# Fitting a nanobody to a Microbacteriaceae excisionase family protein

The site on this target, an excisionase family DNA binding protein from Microbacteriaceae, posed a mixed chemical problem. Its helices and loops placed hydrophobic side chains beside charged ones and exposed backbone groups, so a binder had to cover nonpolar surface without stranding polar atoms.

Target sequence: MRLLRKGPILTTRRAAEYCGLAEQTLRNLLHERRGPKAYKQGRLNAFYADDLDEWLATRISDPDAPVGKKSARATTI

Starting nanobody (VHH): QLQLVESGGGLVQAGGSMRLSCAASRNIDISVMGWHRQAPGKQRELVAKIVPRRTYYADSVKGRFTISRDNTKNTVYLQMNSLKVEDTAVYYCAAPDFPLDADYWGQGTQVTVSS

Modelled complex:
Amino acid sequence: MRLLRKGPILTTRRAAEYCGLAEQTLRNLLHERRGPKAYKQGRLNAFYADDLDEWLATRISDPDAPVGKKSARATTI
Amino acid sequence: QLQLVESGGGLVQAGGSMRLSCAASRNIDISVMGWHRQAPGKQRELVAKIVPRRTYYADSVKGRFTISRDNTKNTVYLQMNSLKVEDTAVYYCAAPDFPLDADYWGQGTQVTVSS
């Protein structure tokens, strides 16, 4: 056994819930080829939790300057 | 919009412990979270990150810091033990803005470790 696949195959809706995303957000990311690794089950996408974790881990990278709520305090003029 | 609120920073003596908290405004937005820090005159660095089944740490903090999550409170924690003067920094939590390939950041909380 060289790669571990854990848990049941998740649908797109379940994968979005797992990642903390709206389903439409995940669908948009997949269309733009910016989403997690997906498999085909007929016409439908399927996901493994391990692949979702791997994808999520890439979304926090080395830091840039903070960009969060930068306009909320400095620009109420 | 996702808002992140940090708390728990302050002054602590070397060898001491401190717990930072990062509360998220929405439950589903904390599936992936990172703690970063920036010391005076240095670039900001990743300290720890958490995903649903895994945690990751910078080498400089392994064995001393623990990231954890309480899904019932939409809160991610950074437990910092065996603190050293070089841990002095502003600590930021961050979470991805998935549609925009950008991150949300908290305002930061100061941690000062005195010898």

Every verdict on binding came from a prediction, and all structures were likewise computed, not measured. Residues are numbered sequentially along each chain, not by an antibody scheme.

In the starting model, binder V32, V51, P52 and F98 gathered around target L56, while binder K49 and P96 lay against target I60. Binder S31, H36 and K49 hydrogen-bonded to the target backbone, and binder D101 formed salt bridges with target R34 and R59. Each mutant was made from, and compared with, the best design so far, called the baseline.

## G34->S/P96->Q

Editing CDR1 and CDR3 together with G34->S/P96->Q was predicted to be severely damaging. Binder G34 had only grazed target I60, while P96 had rested on target R59 and I60. The mutant could not be placed reliably. Larger, polar side chains may have crowded this region, but neither edit could be blamed alone.

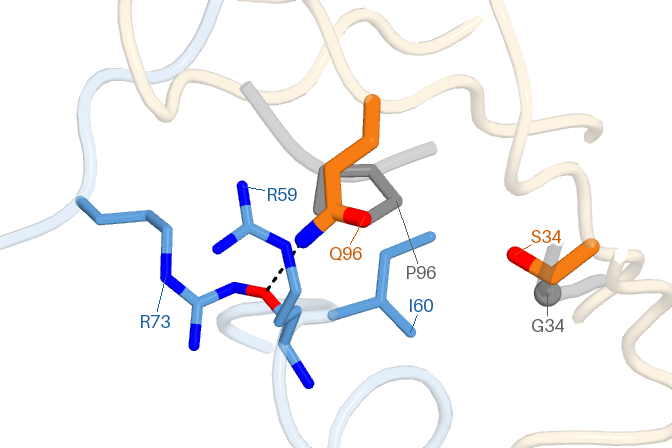
G34->S/P96->Q near target R59, I60 and R73, with old side chains in gray, new ones in orange and target residues in blue. Only one of the repeated predictions is pictured each time, with dashes for its possible hydrogen bonds; some don't hold up in repeat predictions, and the text doesn't count them.

## V51->H/F98->I

Computed binding went down sharply with V51->H/F98->I. In CDR2, V51 had touched target D53, L56 and A57, and in CDR3, F98 had covered target L21, W55, L56 and R59. No dependable pose emerged. A polar ring at the first position or the loss of aromatic surface at the second could have disrupted this packing.

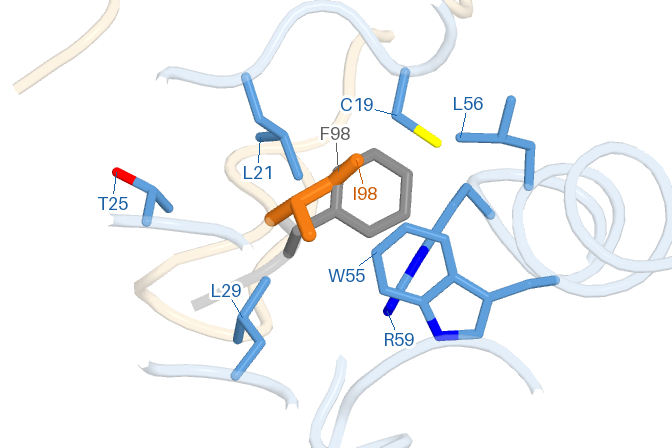
F98->I among target L21, W55, L56 and R59.

## R53->Y

The CDR2 edit R53->Y was predicted to weaken binding greatly. The arginine had lain against target A49, whereas the tyrosine mutant had no trustworthy placement. A rigid ring may have fitted poorly where a flexible chain could bend away.

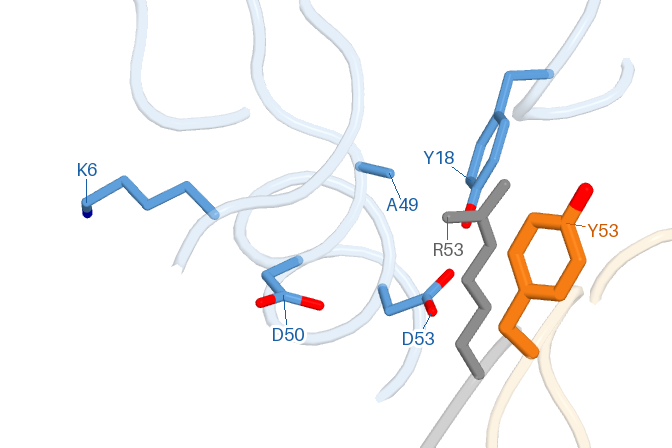
R53->Y beside target Y18, A49, D50 and D53.

## R53->F

R53->F was computed to be unfavorable. The pose moved, and the phenylalanine traded contact with target A49 for packing on target Y18 and a hydrogen bond from its backbone to target D53. Since phenylalanine lacks tyrosine's hydroxyl, the ring itself seemed part of the difficulty.

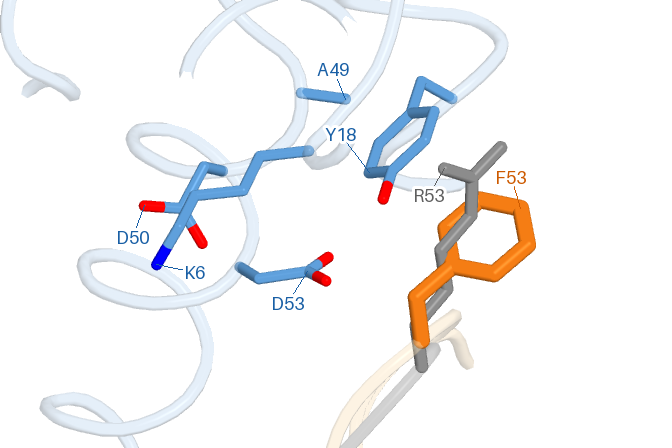
R53->F beside target Y18, A49, D50 and D53.

## V51->L

V51->L was predicted to be tolerated, without a gain that would change the baseline. Leucine kept contact with target L56 and A57 but left target D53. As the pose adjusted, binder R53 hydrogen-bonded to target Y18 and binder K49 to the backbone of target R59, while binder D101 lost its salt bridge to target R34. These changes may have offset one another.

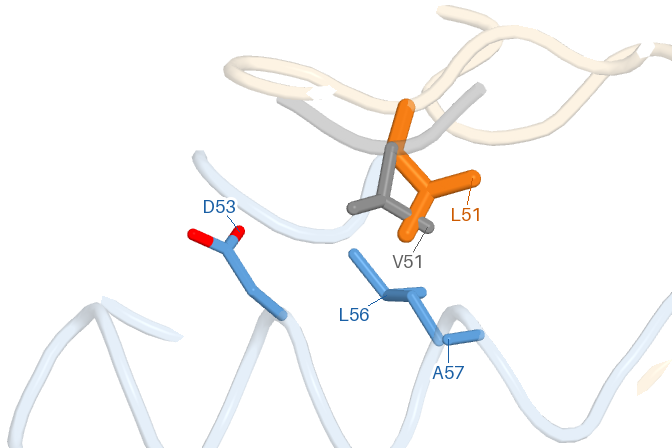
V51->L against target D53, L56 and A57.

## I28->L

Computed binding hardly moved with I28->L in CDR1, and the edit was set aside. Isoleucine had touched target G20, whereas leucine found no lasting partner. That contact was probably minor, although new ones elsewhere, including binder V32 on target I60, could have compensated.

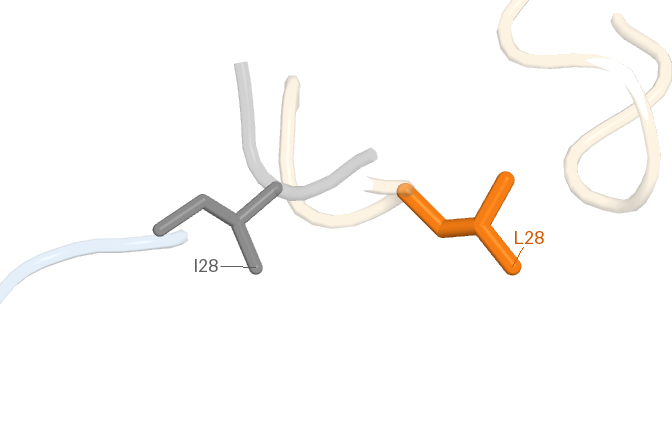
I28->L, with the old binder laid onto the new pose and no target residue close enough to draw.

## P96->D

P96->D left the modelled interaction about as strong as before, so proline stayed. Aspartate preserved the packing on target R59 and I60 and added a salt bridge to that arginine. However, the binder shifted, and its H36 and R44 came away from target P63. A well-matched charge pair had apparently been paid for elsewhere.

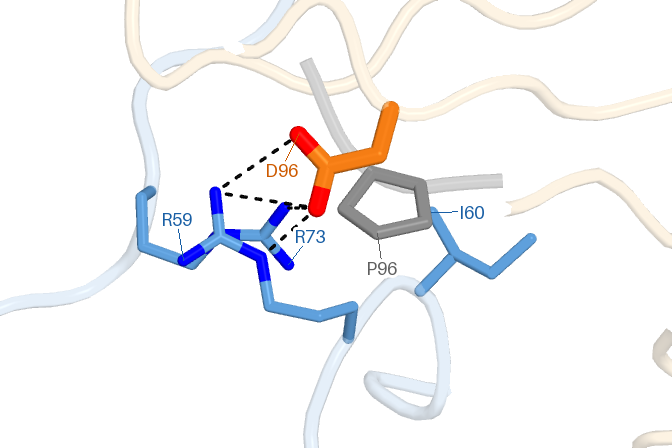
P96->D near target R59, I60 and R73.

## R53->G

R53->G was computed to be neutral and was not kept. Glycine gave up the packing on target A49, and its backbone hydrogen-bonded to target D53 in an altered pose. Removing the side chain cost less than installing a ring, which suggested that the arginine was dispensable but aromatic bulk was unwelcome.

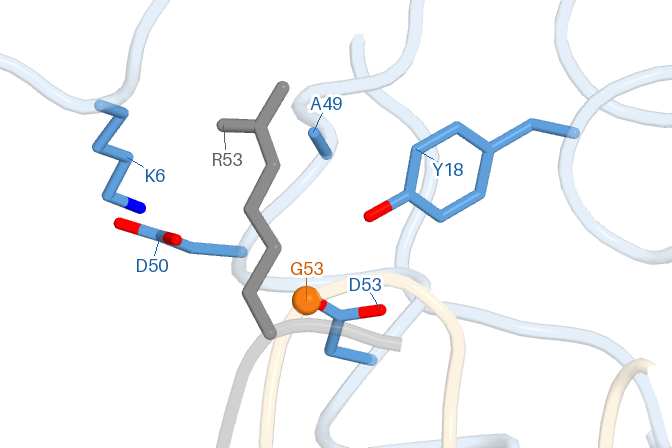
R53->G beside target Y18, A49, D50 and D53.

## F98->W

With F98->W, predicted binding was essentially unchanged, as was the baseline. Tryptophan covered target L21, W55, L56 and R59 as phenylalanine had, though the hydrogen bond from its backbone to target R34 disappeared. This largely nonpolar patch seemed to accept a bigger ring without rewarding it.

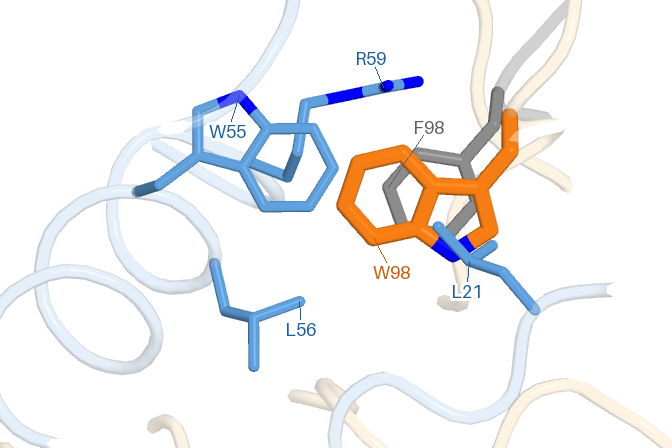
F98->W among target L21, W55, L56 and R59, with the old binder laid onto the new pose.

## V32->M

The modelled interaction got much weaker with V32->M in CDR1. Valine had sat on target L56 in the middle of the interface, and the mutant yielded no reliable complex. Methionine is also hydrophobic, so its greater length was the likelier problem.

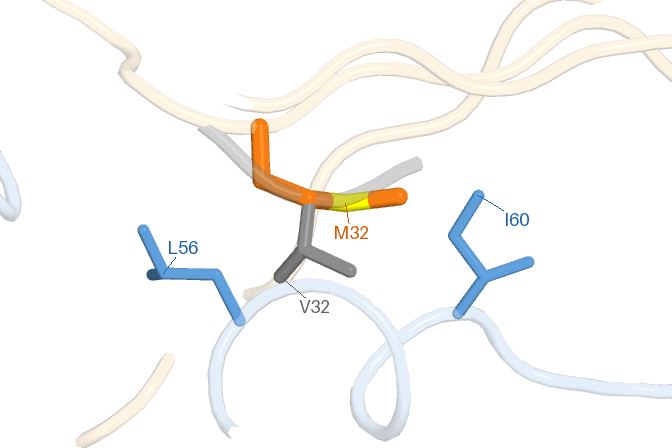
V32->M next to target L56 and I60.

## A94->Y

A94->Y, at the base of CDR3, was predicted to be damaging. Alanine had scarcely reached target I60, whereas tyrosine packed against it and hydrogen-bonded to the backbone of target R59. Yet the pose changed, separating binder S31 from target C19 and binder P96 from target I60. The ring may have won its contacts by displacing more useful ones.

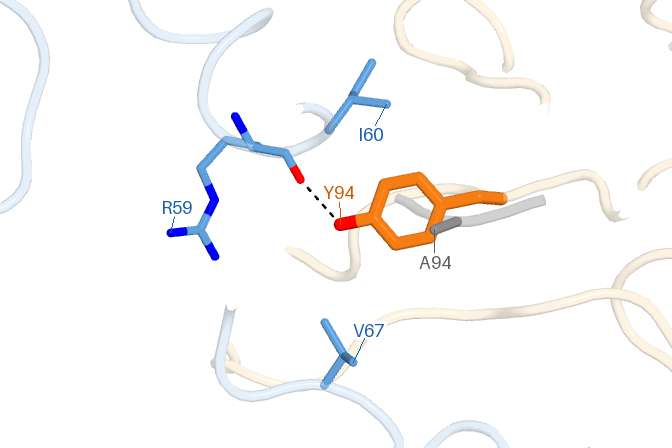
A94->Y near target R59, I60 and V67.

## D29->K

D29->K in CDR1 was predicted to be advantageous, and this mutant replaced the starting design as the baseline. Aspartate had merely brushed target G20. Lysine packed there and hydrogen-bonded to the backbone of target E17 and Y18. These residues lie near the end of a helix, where free carbonyl oxygens would plausibly suit a long, positive donor better than a carboxylate.

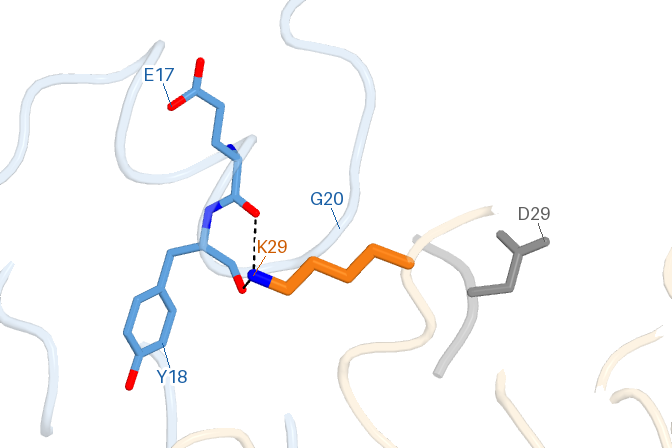
D29->K beside target E17, Y18 and G20, with the old binder laid onto the new pose.

## D103->L

Computed binding went up with D103->L in CDR3, which joined K29 in the baseline. Aspartate had made only glancing contact with target R59 and I60. Leucine settled against target I60 and A65, and its backbone hydrogen-bonded to that of target P66 and G68. A nonpolar side chain probably covered this surface without the cost of stripping water from a charge.

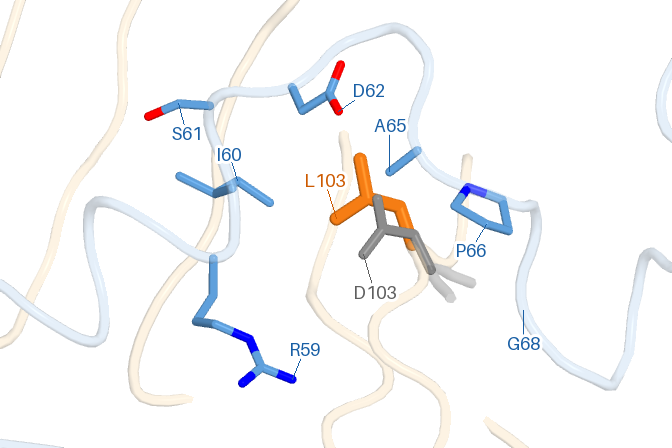
D103->L near target R59, I60, A65, P66 and G68.

## S31->A/Y104->Q

S31->A/Y104->Q was predicted to strengthen binding, and both edits were carried forward. In CDR1, alanine lost serine's hydrogen bond to the backbone of target C19, but still touched that residue and also reached target L56. In CDR3, glutamine gave up tyrosine's contact with target G68.

The pose shifted too: binder K49 exchanged a hydrogen bond to target S61 for one to the backbone of target I60, and binder F98 left target R34 and L56. Better nonpolar packing by alanine was one possible explanation, but neither edit was tested alone.

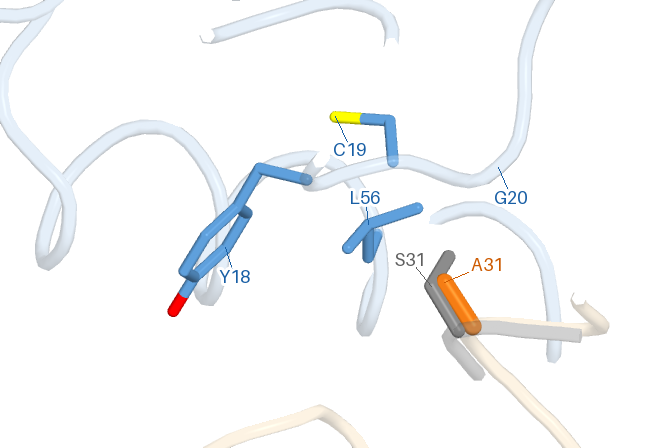
S31->A among target Y18, C19, G20 and L56.

## P99->L

The CDR3 edit P99->L made little difference to computed binding and was not adopted. Proline's backbone had hydrogen-bonded to target R34, which leucine only skimmed. That arginine lost its salt bridge with binder D101 but bonded to the backbone of binder F98, perhaps softening the loss.

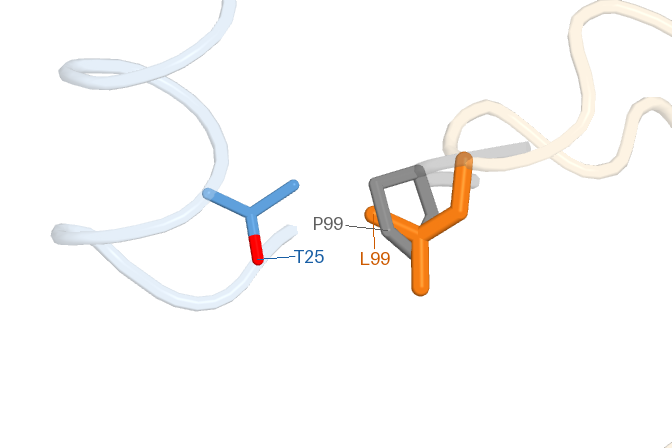
P99->L near target T25.

## R54->N

In CDR2, R54->N was predicted to be tolerated, leaving the baseline in place. A salt bridge with target D50 gave way to a hydrogen bond with target D53, which also bonded to the backbone of binder R53. This acidic edge appeared to accept either polar arrangement.

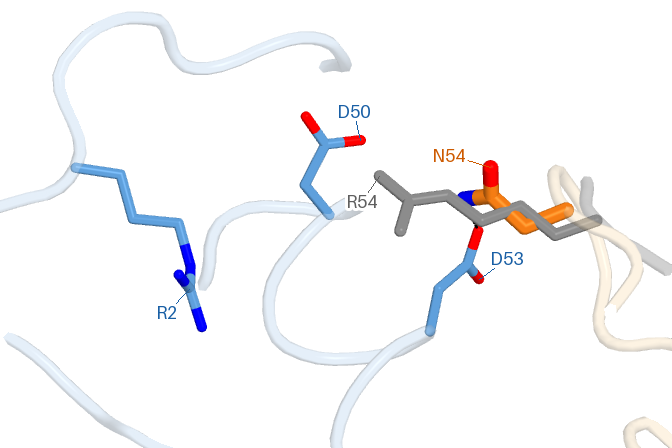
R54->N near target R2, D50 and D53.

## R53->W

The modelled interaction got weaker with R53->W. Tryptophan left target A49, lay against target Y18 and D53, and bonded to the latter through its backbone. These contacts alone did not explain the decline, but it matched the direction seen with the other aromatic residues here.

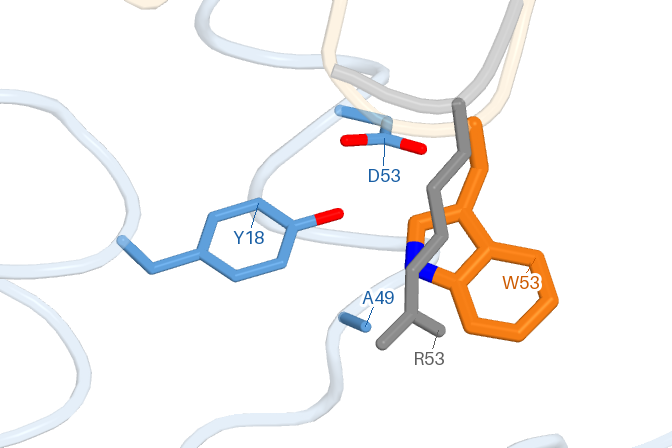
R53->W beside target Y18, A49 and D53.

## I28->V

Predicted binding held steady with I28->V, and isoleucine was retained. In this baseline it made only marginal contact with target G20, and the shorter valine had no consistent partner. As with leucine, the result suggested a peripheral position.

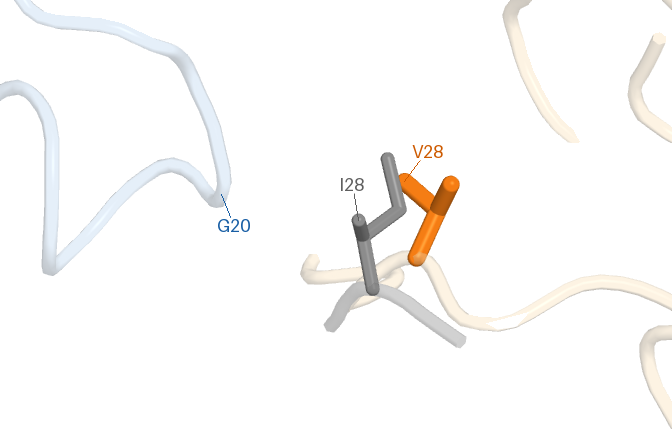
I28->V near target G20.

## A31->S/V32->R

A31->S/V32->R was computed to be strongly unfavorable. Serine kept contact with target C19 but lost target L56. Arginine stayed on target L56, left target I60 and formed a salt bridge with target D62. In the displaced pose, binder K49 lost its bond to the backbone of target I60. Serine had been present in earlier baselines and methionine had fared badly in place of V32, so the long, charged arginine was the likelier cause, though it was not isolated.

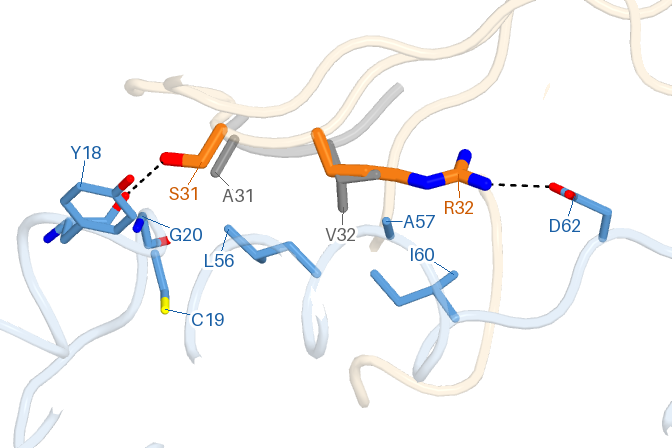
A31->S/V32->R among target C19, L56, I60 and D62.

## The resulting design

The best design carried D29->K/S31->A/D103->L/Y104->Q. It was predicted to bind far more strongly than the starting nanobody, and its interface was modelled with confidence.

Final sequence: QLQLVESGGGLVQAGGSMRLSCAASRNIKIAVMGWHRQAPGKQRELVAKIVPRRTYYADSVKGRFTISRDNTKNTVYLQMNSLKVEDTAVYYCAAPDFPLDALQWGQGTQVTVSS

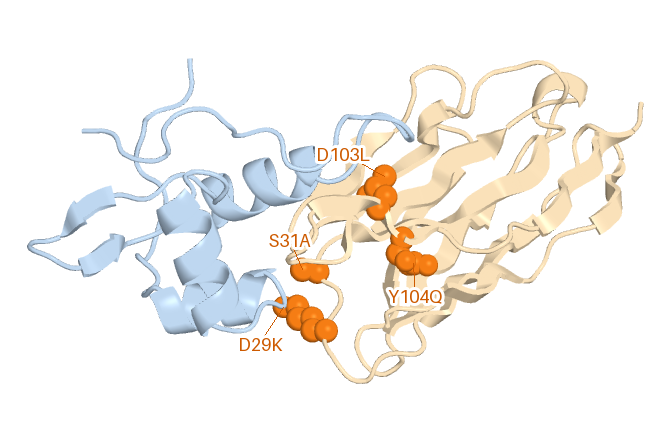
The whole final complex, with the target in pale blue, the binder in pale orange and side chains that differ from the start as orange spheres.

## What this target wants from a binder

The predictions favored compact nonpolar side chains around target L56 and I60, supplied by binder A31, V32, V51, P52, P96 and L103. Beside them, either phenylalanine or tryptophan at binder position 98 covered target L21, W55 and R59.

Polar contacts framed this core. Binder K29, H36 and K49 hydrogen-bonded to the target backbone, and binder D101 paired with target R34 and R59. The individually favorable edits both replaced a barely engaged aspartate, with lysine at binder position 29 and leucine at 103. In the final model, the lysine still bonded to the backbone of target Y18 and the leucine still lay on target I60, although their other new contacts had not persisted.

Binder positions 28, 54 and 99 accepted the edits tried without predicted benefit. The predictions disfavored aromatic rings at binder position 53, tyrosine at 94 and longer side chains at 32, along with the pairs G34->S/P96->Q and V51->H/F98->I. An added hydrogen bond or salt bridge was not enough in itself, especially when existing packing was lost in the exchange.